The starting design is an 82-residue helical minibinder that lays its first helix across the strands of its target, a DUF1833 domain-containing protein from Pseudomonas simiae. The third helix and a loop add further contacts. All structures and binding outcomes here are a model's predictions, not measurements.

Target sequence: MPTAEDNSPQADADHALAEFEYTLKGNRLKLTSRRIIRDIQRLIIPTDEVNGLGISLTYSPKRVEEGNNEFNLSEISKVIFMLSPFEEYDRAPSGTIEVKYQIIPEPTVDRVELSGLVRDGKVSNKTGDVLTFSGTFNYGFSVPLKR

Starting design: SDDEGLTPEEKADKALNYTYEVLFYVLEMQKAMKNGDPKIKERIKKKARALLKTAKRFQKKYGDPDGNFEYLQKEIEEIINA

Co-folded model of the target and the binder:
């Protein structure tokens, strides 16, 4: 007789959901993950699907500021779409990412809320094969006050 | 080096980018080898232990103004203790 709050995975990952579609060799596939690594200046989505992929974006030299942000994927330092430890797509990224970053002050913490989407994503592997992708993400976590 | 022109915050961010990227690869390797040979699982834990030492060294060298290195250490420790 579990309650919804007692069964929530929120204690470990907070609320996190990433939903992506990608095309590989003409096949349209889906990636869903409830784990997003807690950070603002990078997006790291280790998928928890059996045949899932990992996604890692490093926004530098761009920085996410409070409010709405939009970057071209060609302007950030890393885009990695990983099918296995031996097959990664990290070359010539293109497309756009939108990131909304909110800070919600609370008595002992700042609540951080991040959400966004990737549109028209493309990335190649070392042999020139192209993976296309698009999707959405949403996650939140608490940061202790810095005083 | 390029570090000489960076603020302490920028140096910390560069070190964080490296540490998070290695963590991503370790997590993907751990997932791929979930049902694998125990020797391979132990090798992954050894990589995580090396990353933990690196994260602690970076925290000491560059500081931890946002608590990200402390958070990273907890994530890495979960891999080691899994």
């Amino acid at each position: 007789m579990p309650t919804a709050e007692d069964n929530s995975p929120q204690a470990d990952a907070d609320h996190a959901l990433a939903e992506f579609e990608y095309t590989l060799k003409g096949n349209r596939l889906k990636l869903t993950s409830r784990r997003i690594i807690r950070d603002i200046q990078r997006l790291i989505i280790p998928t928890d699907e059996v045949n899932g992929l990992g996604i890692s974006l490093t926004y530098s030299p761009k920085r996410v500021e409070e409010g709405n942000n939009e970057f071209n994927l060609s302007e950030i330092s890393k885009v990695i779409f990983m099918l296995s430890p031996f097959e990664e797509y990290d070359r010539a990224p293109s497309g756009t990412i939108e990131v909304k970053y909110q800070i919600i002050p609370e008595p002992t913490v700042d609540r951080v809320e991040l959400s966004g989407l990737v549109r028209d994503g493309k990335v190649s592997n070392k042999t020139g094969d192209v993976l296309t992708f698009s999707g959405t993400f949403n996650y939140g976590f608490s940061v202790p006050l810095k005083r | 080096s390029d570090d000489e022109g960076l603020t302490p915050e920028e140096k910390a961010d560069k070190a964080l980018n490296y540490t998070y990227e290695v963590l991503f690869y370790v997590l993907e390797m751990q997932k791929a080898m979930k049902n694998g040979d125990p020797k391979i699982k132990e090798r992954i834990k050894k990589k995580a232990r090396a990353l933990l030492k690196t994260a602690k060294r970076f925290q000491k060298k560059y500081g931890d103004p946002d608590g990200n290195f402390e958070y990273l250490q907890k994530e890495i420790e979960e891999i080691i203790n899994a």

Each step mutates the baseline, meaning the best binder design so far.

Step 1. Binder F24, in helix 1, rests on target I44, G54, I55, S56, I80 and M82, while binder A32 touches target P85. What happens with F24Y and A32K together?

Result: The variant ranks far lower, and the model cannot place it reliably. Both mutations bring polar groups to largely nonpolar contacts, a plausible cost, but this step does not separate them.

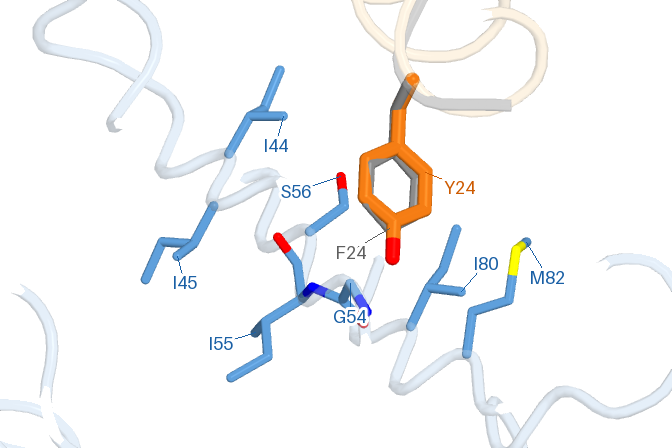
F24Y overlaid on the baseline pose, with the old side chain gray, the new one orange, and target residues including I44, I80 and M82 blue. Only one of the repeated predictions is pictured each time, with dashes for its possible hydrogen bonds; some don't hold up in repeat predictions, and the text doesn't count them.

Step 2. Binder Y20, in helix 1, lies against target I37, D39, R42 and I44 and hydrogen bonds to D39. How does Y20Q fare?

Result: By the model, this design is far less likely to bind, and its position is uncertain. Glutamine can hydrogen bond but probably cannot cover the surface that the ring does.

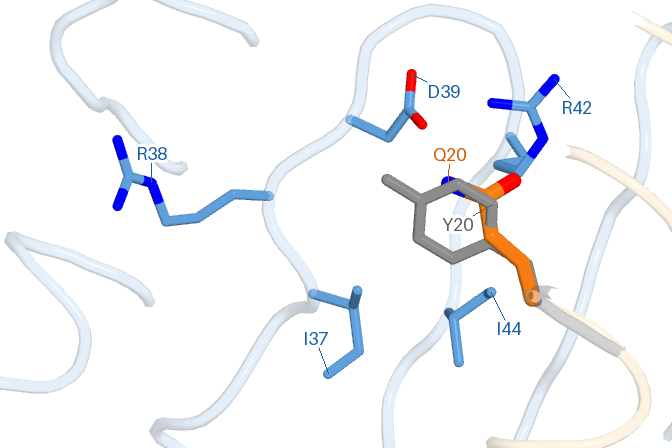
Y20Q overlaid on the baseline pose, near target I37, D39, R42 and I44.

Step 3. Binder L27, in helix 1, touches target R35, and binder N68, in helix 3, hydrogen bonds to target D39. What do L27M and N68K do?

Result: The pair ranks far lower and yields no dependable complex. Methionine is more flexible than leucine, and lysine is longer than asparagine and charged, but the contacts do not show which matters.

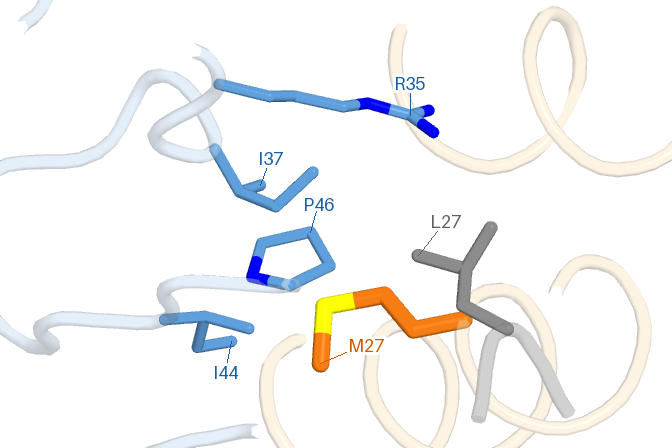
L27M overlaid on the baseline pose, beside target R35, I37, I44 and P46.

Step 4. Binder F24 covers the strand surface around target I44 and M82, and binder D66, in a loop, forms a salt bridge with target K146. What follows from F24L with D66N?

Result: Predicted binding becomes far less likely, with no clear placement. Leucine gives up the flat ring and asparagine gives up the charge, so either could be responsible.

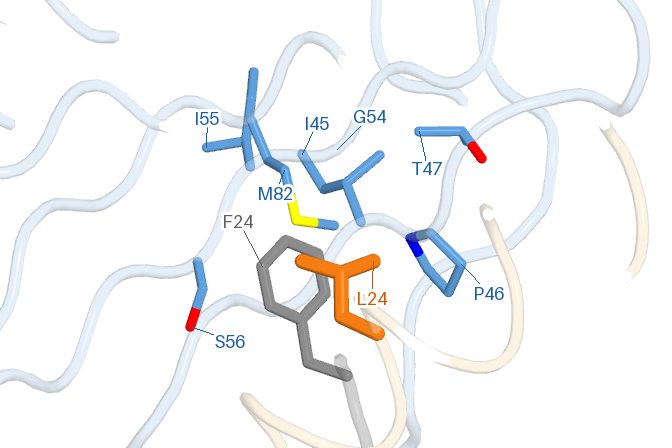
F24L with target residues including P46, G54, S56 and M82.

Step 5. The ring of binder F24 lies over target G54, I55 and S56, among nonpolar side chains. How does F24Y do alone?

Result: It ranks far lower, and the model finds no convincing arrangement. The added hydroxyl is enough to hurt this baseline without A32K, perhaps because burying it is costly unless it finds hydrogen bond partners.

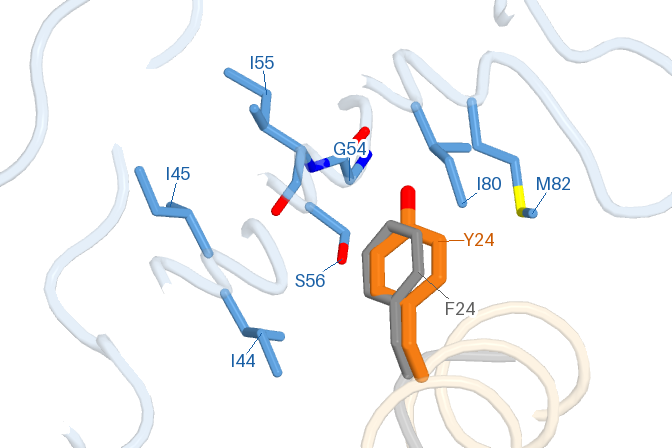
F24Y overlaid on the baseline pose, among target I44, G54, I55, S56, I80 and M82.

Step 6. Binder Y20 hydrogen bonds to target D39 and also touches target R42. What is the effect of Y20E?

Result: The model rates binding far less likely and leaves the pose unresolved. As with glutamine, the missing ring is a likely cause, and a negative charge near target D39 may add to it.

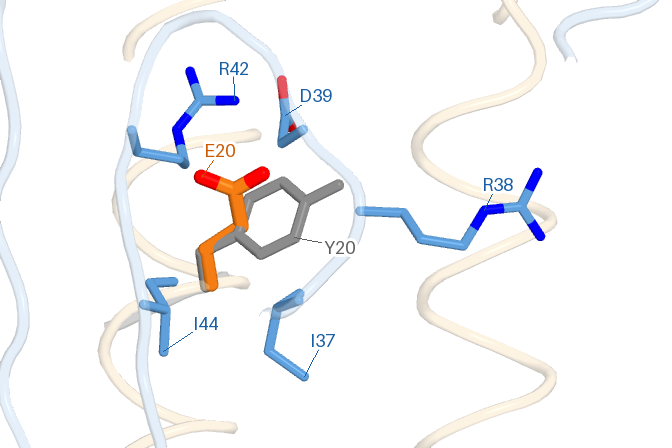
Y20E overlaid on the baseline pose, near target I37, D39 and R42.

Step 7. Binder L27 leans on target R35. What happens when L27E puts an acidic side chain there?

Result: The design ranks far lower and cannot be positioned with confidence. A salt bridge might seem possible, but nonpolar target I37, I44 and P46 lie nearby and probably suit leucine better.

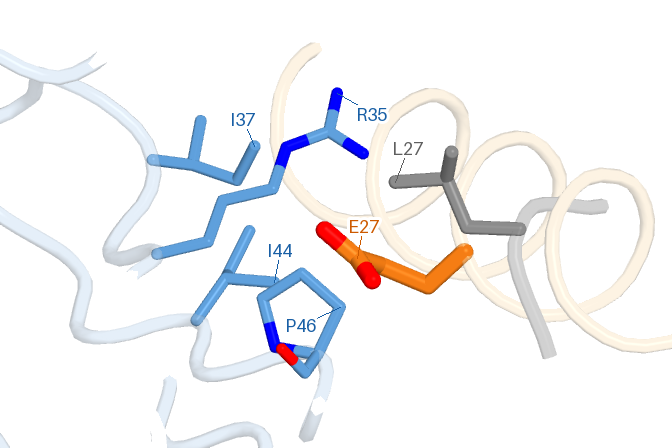
L27E overlaid on the baseline pose, beside target R35, I37, I44 and P46.

Step 8. Binder E28, in helix 1, sits against target M82. How does E28M fare?

Result: This design ranks far higher and becomes the baseline. M28 keeps the contact with target M82 and reaches target P46 and G52. The likely reason is that a flexible, nonpolar side chain fills this greasy patch without the cost of stripping water from a charge.

Elsewhere, binder N17 gains a hydrogen bond to target S60, binder L23 meets target Q10, and binder R43 meets target F86. Binder D13 loses its salt bridge to target R42, Y20 its contact with target I37, and N68 its hydrogen bond to target D39.

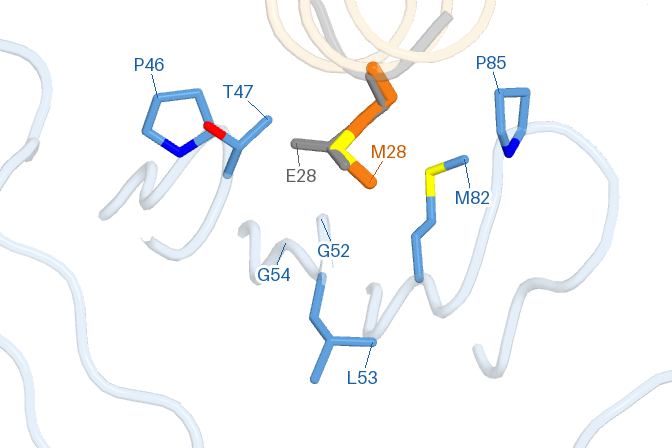
E28M with target residues including P46, G52 and M82.

Step 9. Binder N17, in helix 1, hydrogen bonds to target R42 and S60 and touches T58, while binder R43, in helix 2, rests on target F86. What do N17L and R43H do?

Result: By the model, binding is far less likely, and no trustworthy pose emerges. Leucine cannot make asparagine's side-chain hydrogen bonds, and histidine has less reach than arginine. Either change could account for the drop.

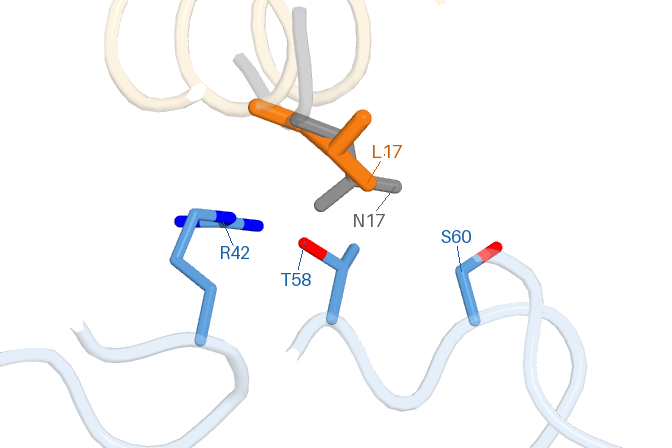
N17L beside target R42, T58 and S60.

Step 10. Toward opposite ends of helix 1, binder D13 only grazes target R63 and binder A32 touches target P85. What comes of D13S with A32V?

Result: The variant ranks lower. Neither new residue holds a consistent target contact. Binder K31 gains packing against target D48, but L23 leaves target Q10, and Y25 loses both target M82 and its hydrogen bond to target E88. Branched valine may nudge the helix, though the charge lost at position 13 could also contribute.

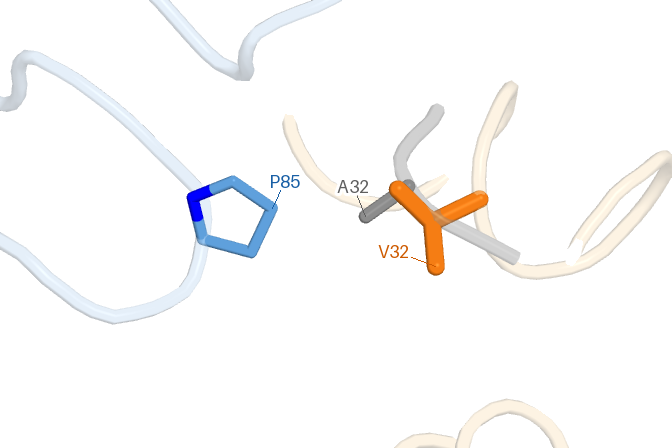
A32V beside target P85.

Step 11. With M28 in the baseline, binder F24 contacts target I44, P46, G54, I55, S56, I80 and M82. What does F24Y do here?

Result: It ranks about the same, and the baseline keeps F24. Y24 retains most of the packing and hydrogen bonds to the target backbone at G54, I55, I80 and M82. Binder D13 regains its salt bridge, and Y20 regains target I37 while trading its bond to target D39 for one to the R38 backbone. Binder N17 loses target S60, and L27 loses target P46.

Compared with step 5, M28 may anchor the helix well enough for the hydroxyl to find partners that offset its burial. A mutation's effect can depend on its neighbors.

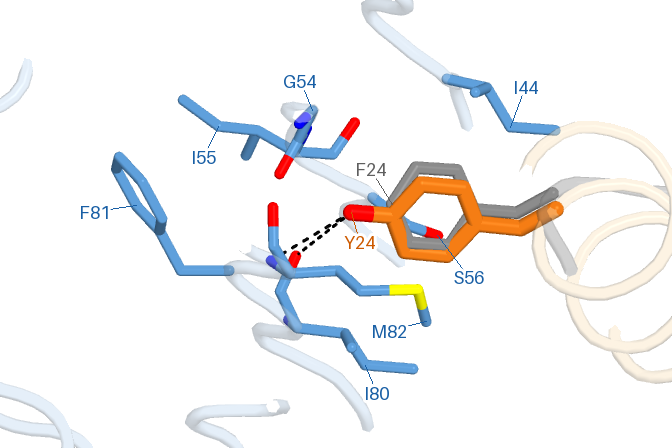
F24Y among target I44, G54, I55, S56, I80 and M82.

Step 12. Binder F24 occupies its patch on the strands, and the binder's own I44, in helix 2, touches target F86. How do F24N and I44M fare together?

Result: They rank far lower, with no reliable docking. Small, polar asparagine probably leaves the patch poorly filled, although I44M is not tested separately.

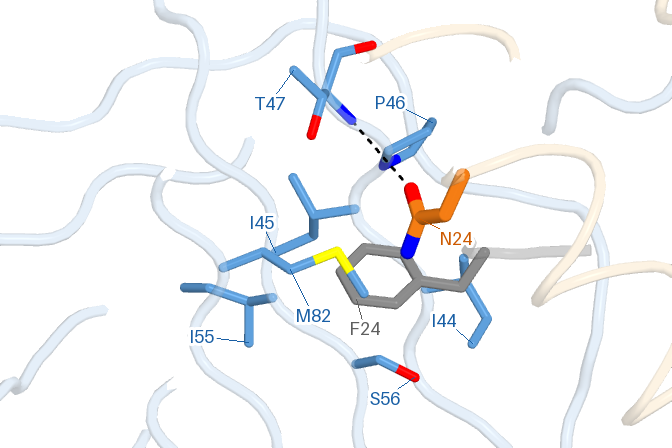
F24N with target residues including I44, P46, I55 and M82.

Step 13. Binder D13 just brushes target R63, while binder K31, in helix 1, touches target T47 and hydrogen bonds to the backbone of target D48. What happens with D13E and K31D?

Result: The model finds this design more likely to bind, and both mutations join E28M in the baseline. E13 hydrogen bonds to target S60, plausibly thanks to its extra length. D31 lies against target D48, a pairing of like charges that would normally be unfavorable and does not explain the gain. Neither mutation can be credited alone.

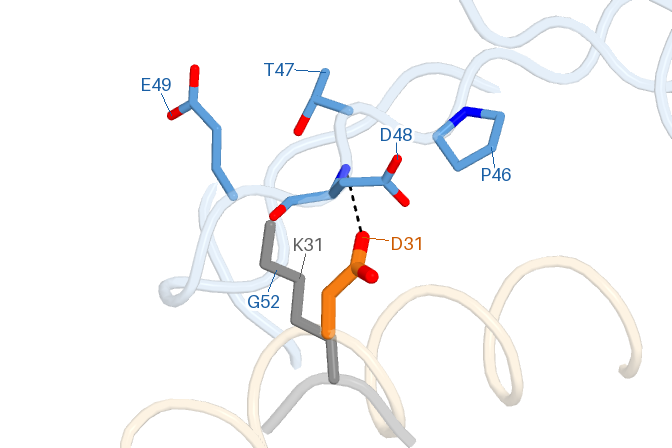
K31D near target P46, T47, D48 and E49.

Step 14. Binder Y20 now contacts target D39, R42 and I44, keeping its hydrogen bond to D39. What does Y20W do?

Result: The design ranks lower. W20 spreads onto target I37, R38 and L43 as well, but lacks the hydrogen bond. Binder E13 gains a salt bridge to target R42 and L23 meets target I44, while L27 loses target P46. An aromatic ring seems to preserve the pose, with tyrosine's size and hydroxyl probably fitting better.

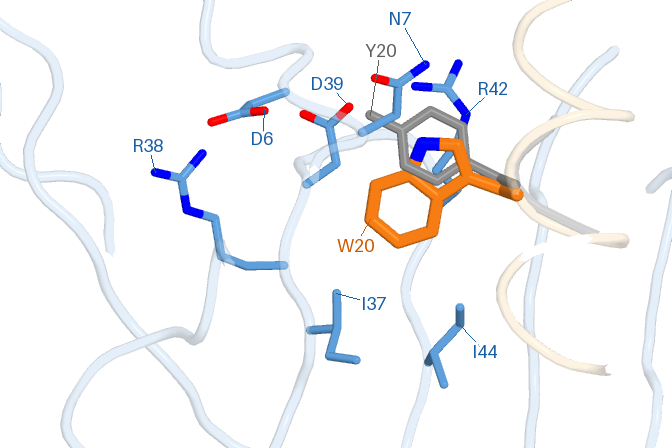
Y20W with target residues including I37, R38, D39, R42 and I44.

Step 15. Binder Y20 bonds to target D39, whereas binder P38, in helix 2, has no lasting target contact. What if Y20W is paired with P38E?

Result: Binding is predicted to be less likely than for the baseline. W20 makes the same contacts as in step 14, plus target Q10, and E38 stays off the interface. Among other shifts, binder D31 meets target N51, and L27 loses target I37 and P46. Tryptophan is the likelier cause, since it also lowers the rank alone.

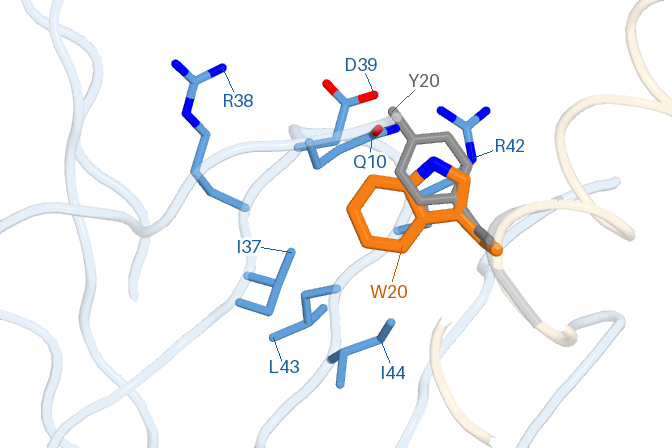
Y20W with target residues including Q10, I37, D39 and R42.

Step 16. Binder K34, near the end of helix 1, makes only glancing contact with target V50. How does K34Y fare?

Result: It ranks lower. Y34 finds no stable partner on the target. Binder I40 gains target F86, but packing is lost between Y20 and target D39, L27 and target I37, and A32 and target P85. The cost may be indirect, through a shift in how the helix sits.

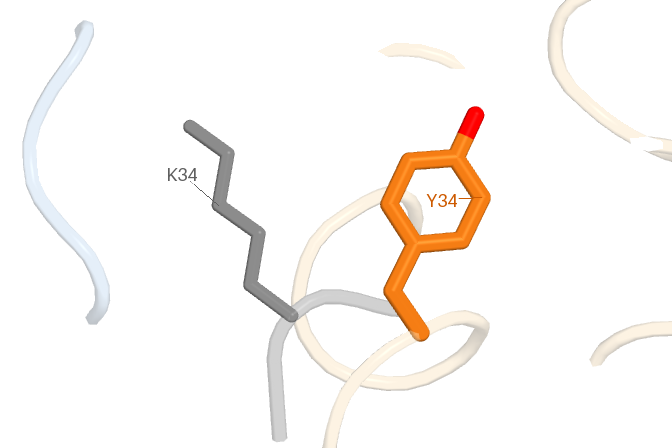
K34Y with the baseline binder overlaid on the new pose and no target residue near enough to draw.

The best design overall comes from step 13 and carries D13E, E28M and K31D. It ranks far higher than the start, and its interface is predicted with confidence.

Final design: SDDEGLTPEEKAEKALNYTYEVLFYVLMMQDAMKNGDPKIKERIKKKARALLKTAKRFQKKYGDPDGNFEYLQKEIEEIINA

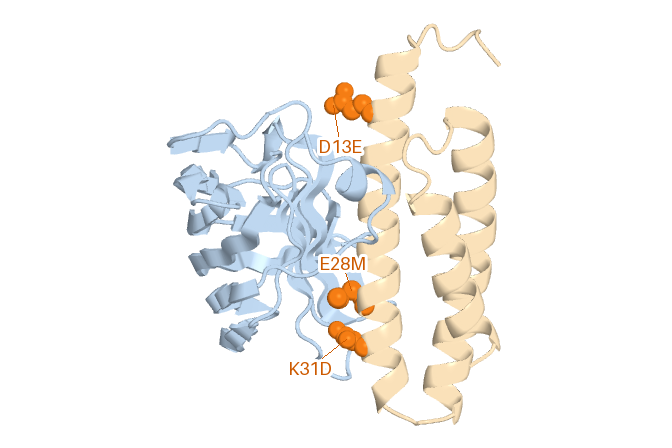
The final complex, with the target pale blue, the binder pale orange, and the side chains changed by D13E, E28M and K31D as orange spheres.

For this target, the predictions favor a helix with an aromatic and nonpolar face against the strands. Binder position 20 prefers tyrosine beside target D39, R42 and I44. Position 24 prefers phenylalanine over target G54 to S56, with tyrosine tolerated only once M28 is present. Methionine at 28, against target P46 and M82, gives the clearest single gain, and leucine suits 27.

Around that core, the favored design has polar links from binder E13 and N17 to target S60, N17 to target R42, E21 to target K78, and Y25 to target E88. It keeps a small A32 at target P85, while binder R43, I44 and K47 cover target F86. E13 and D31 are supported only as a pair.

The predictions argue against removing the ring at 20 or 24, enlarging 20 to tryptophan, placing glutamate at 27 or 28, and adding tyrosine at 34, though the evidence on removing the ring at 24 comes only from paired mutations.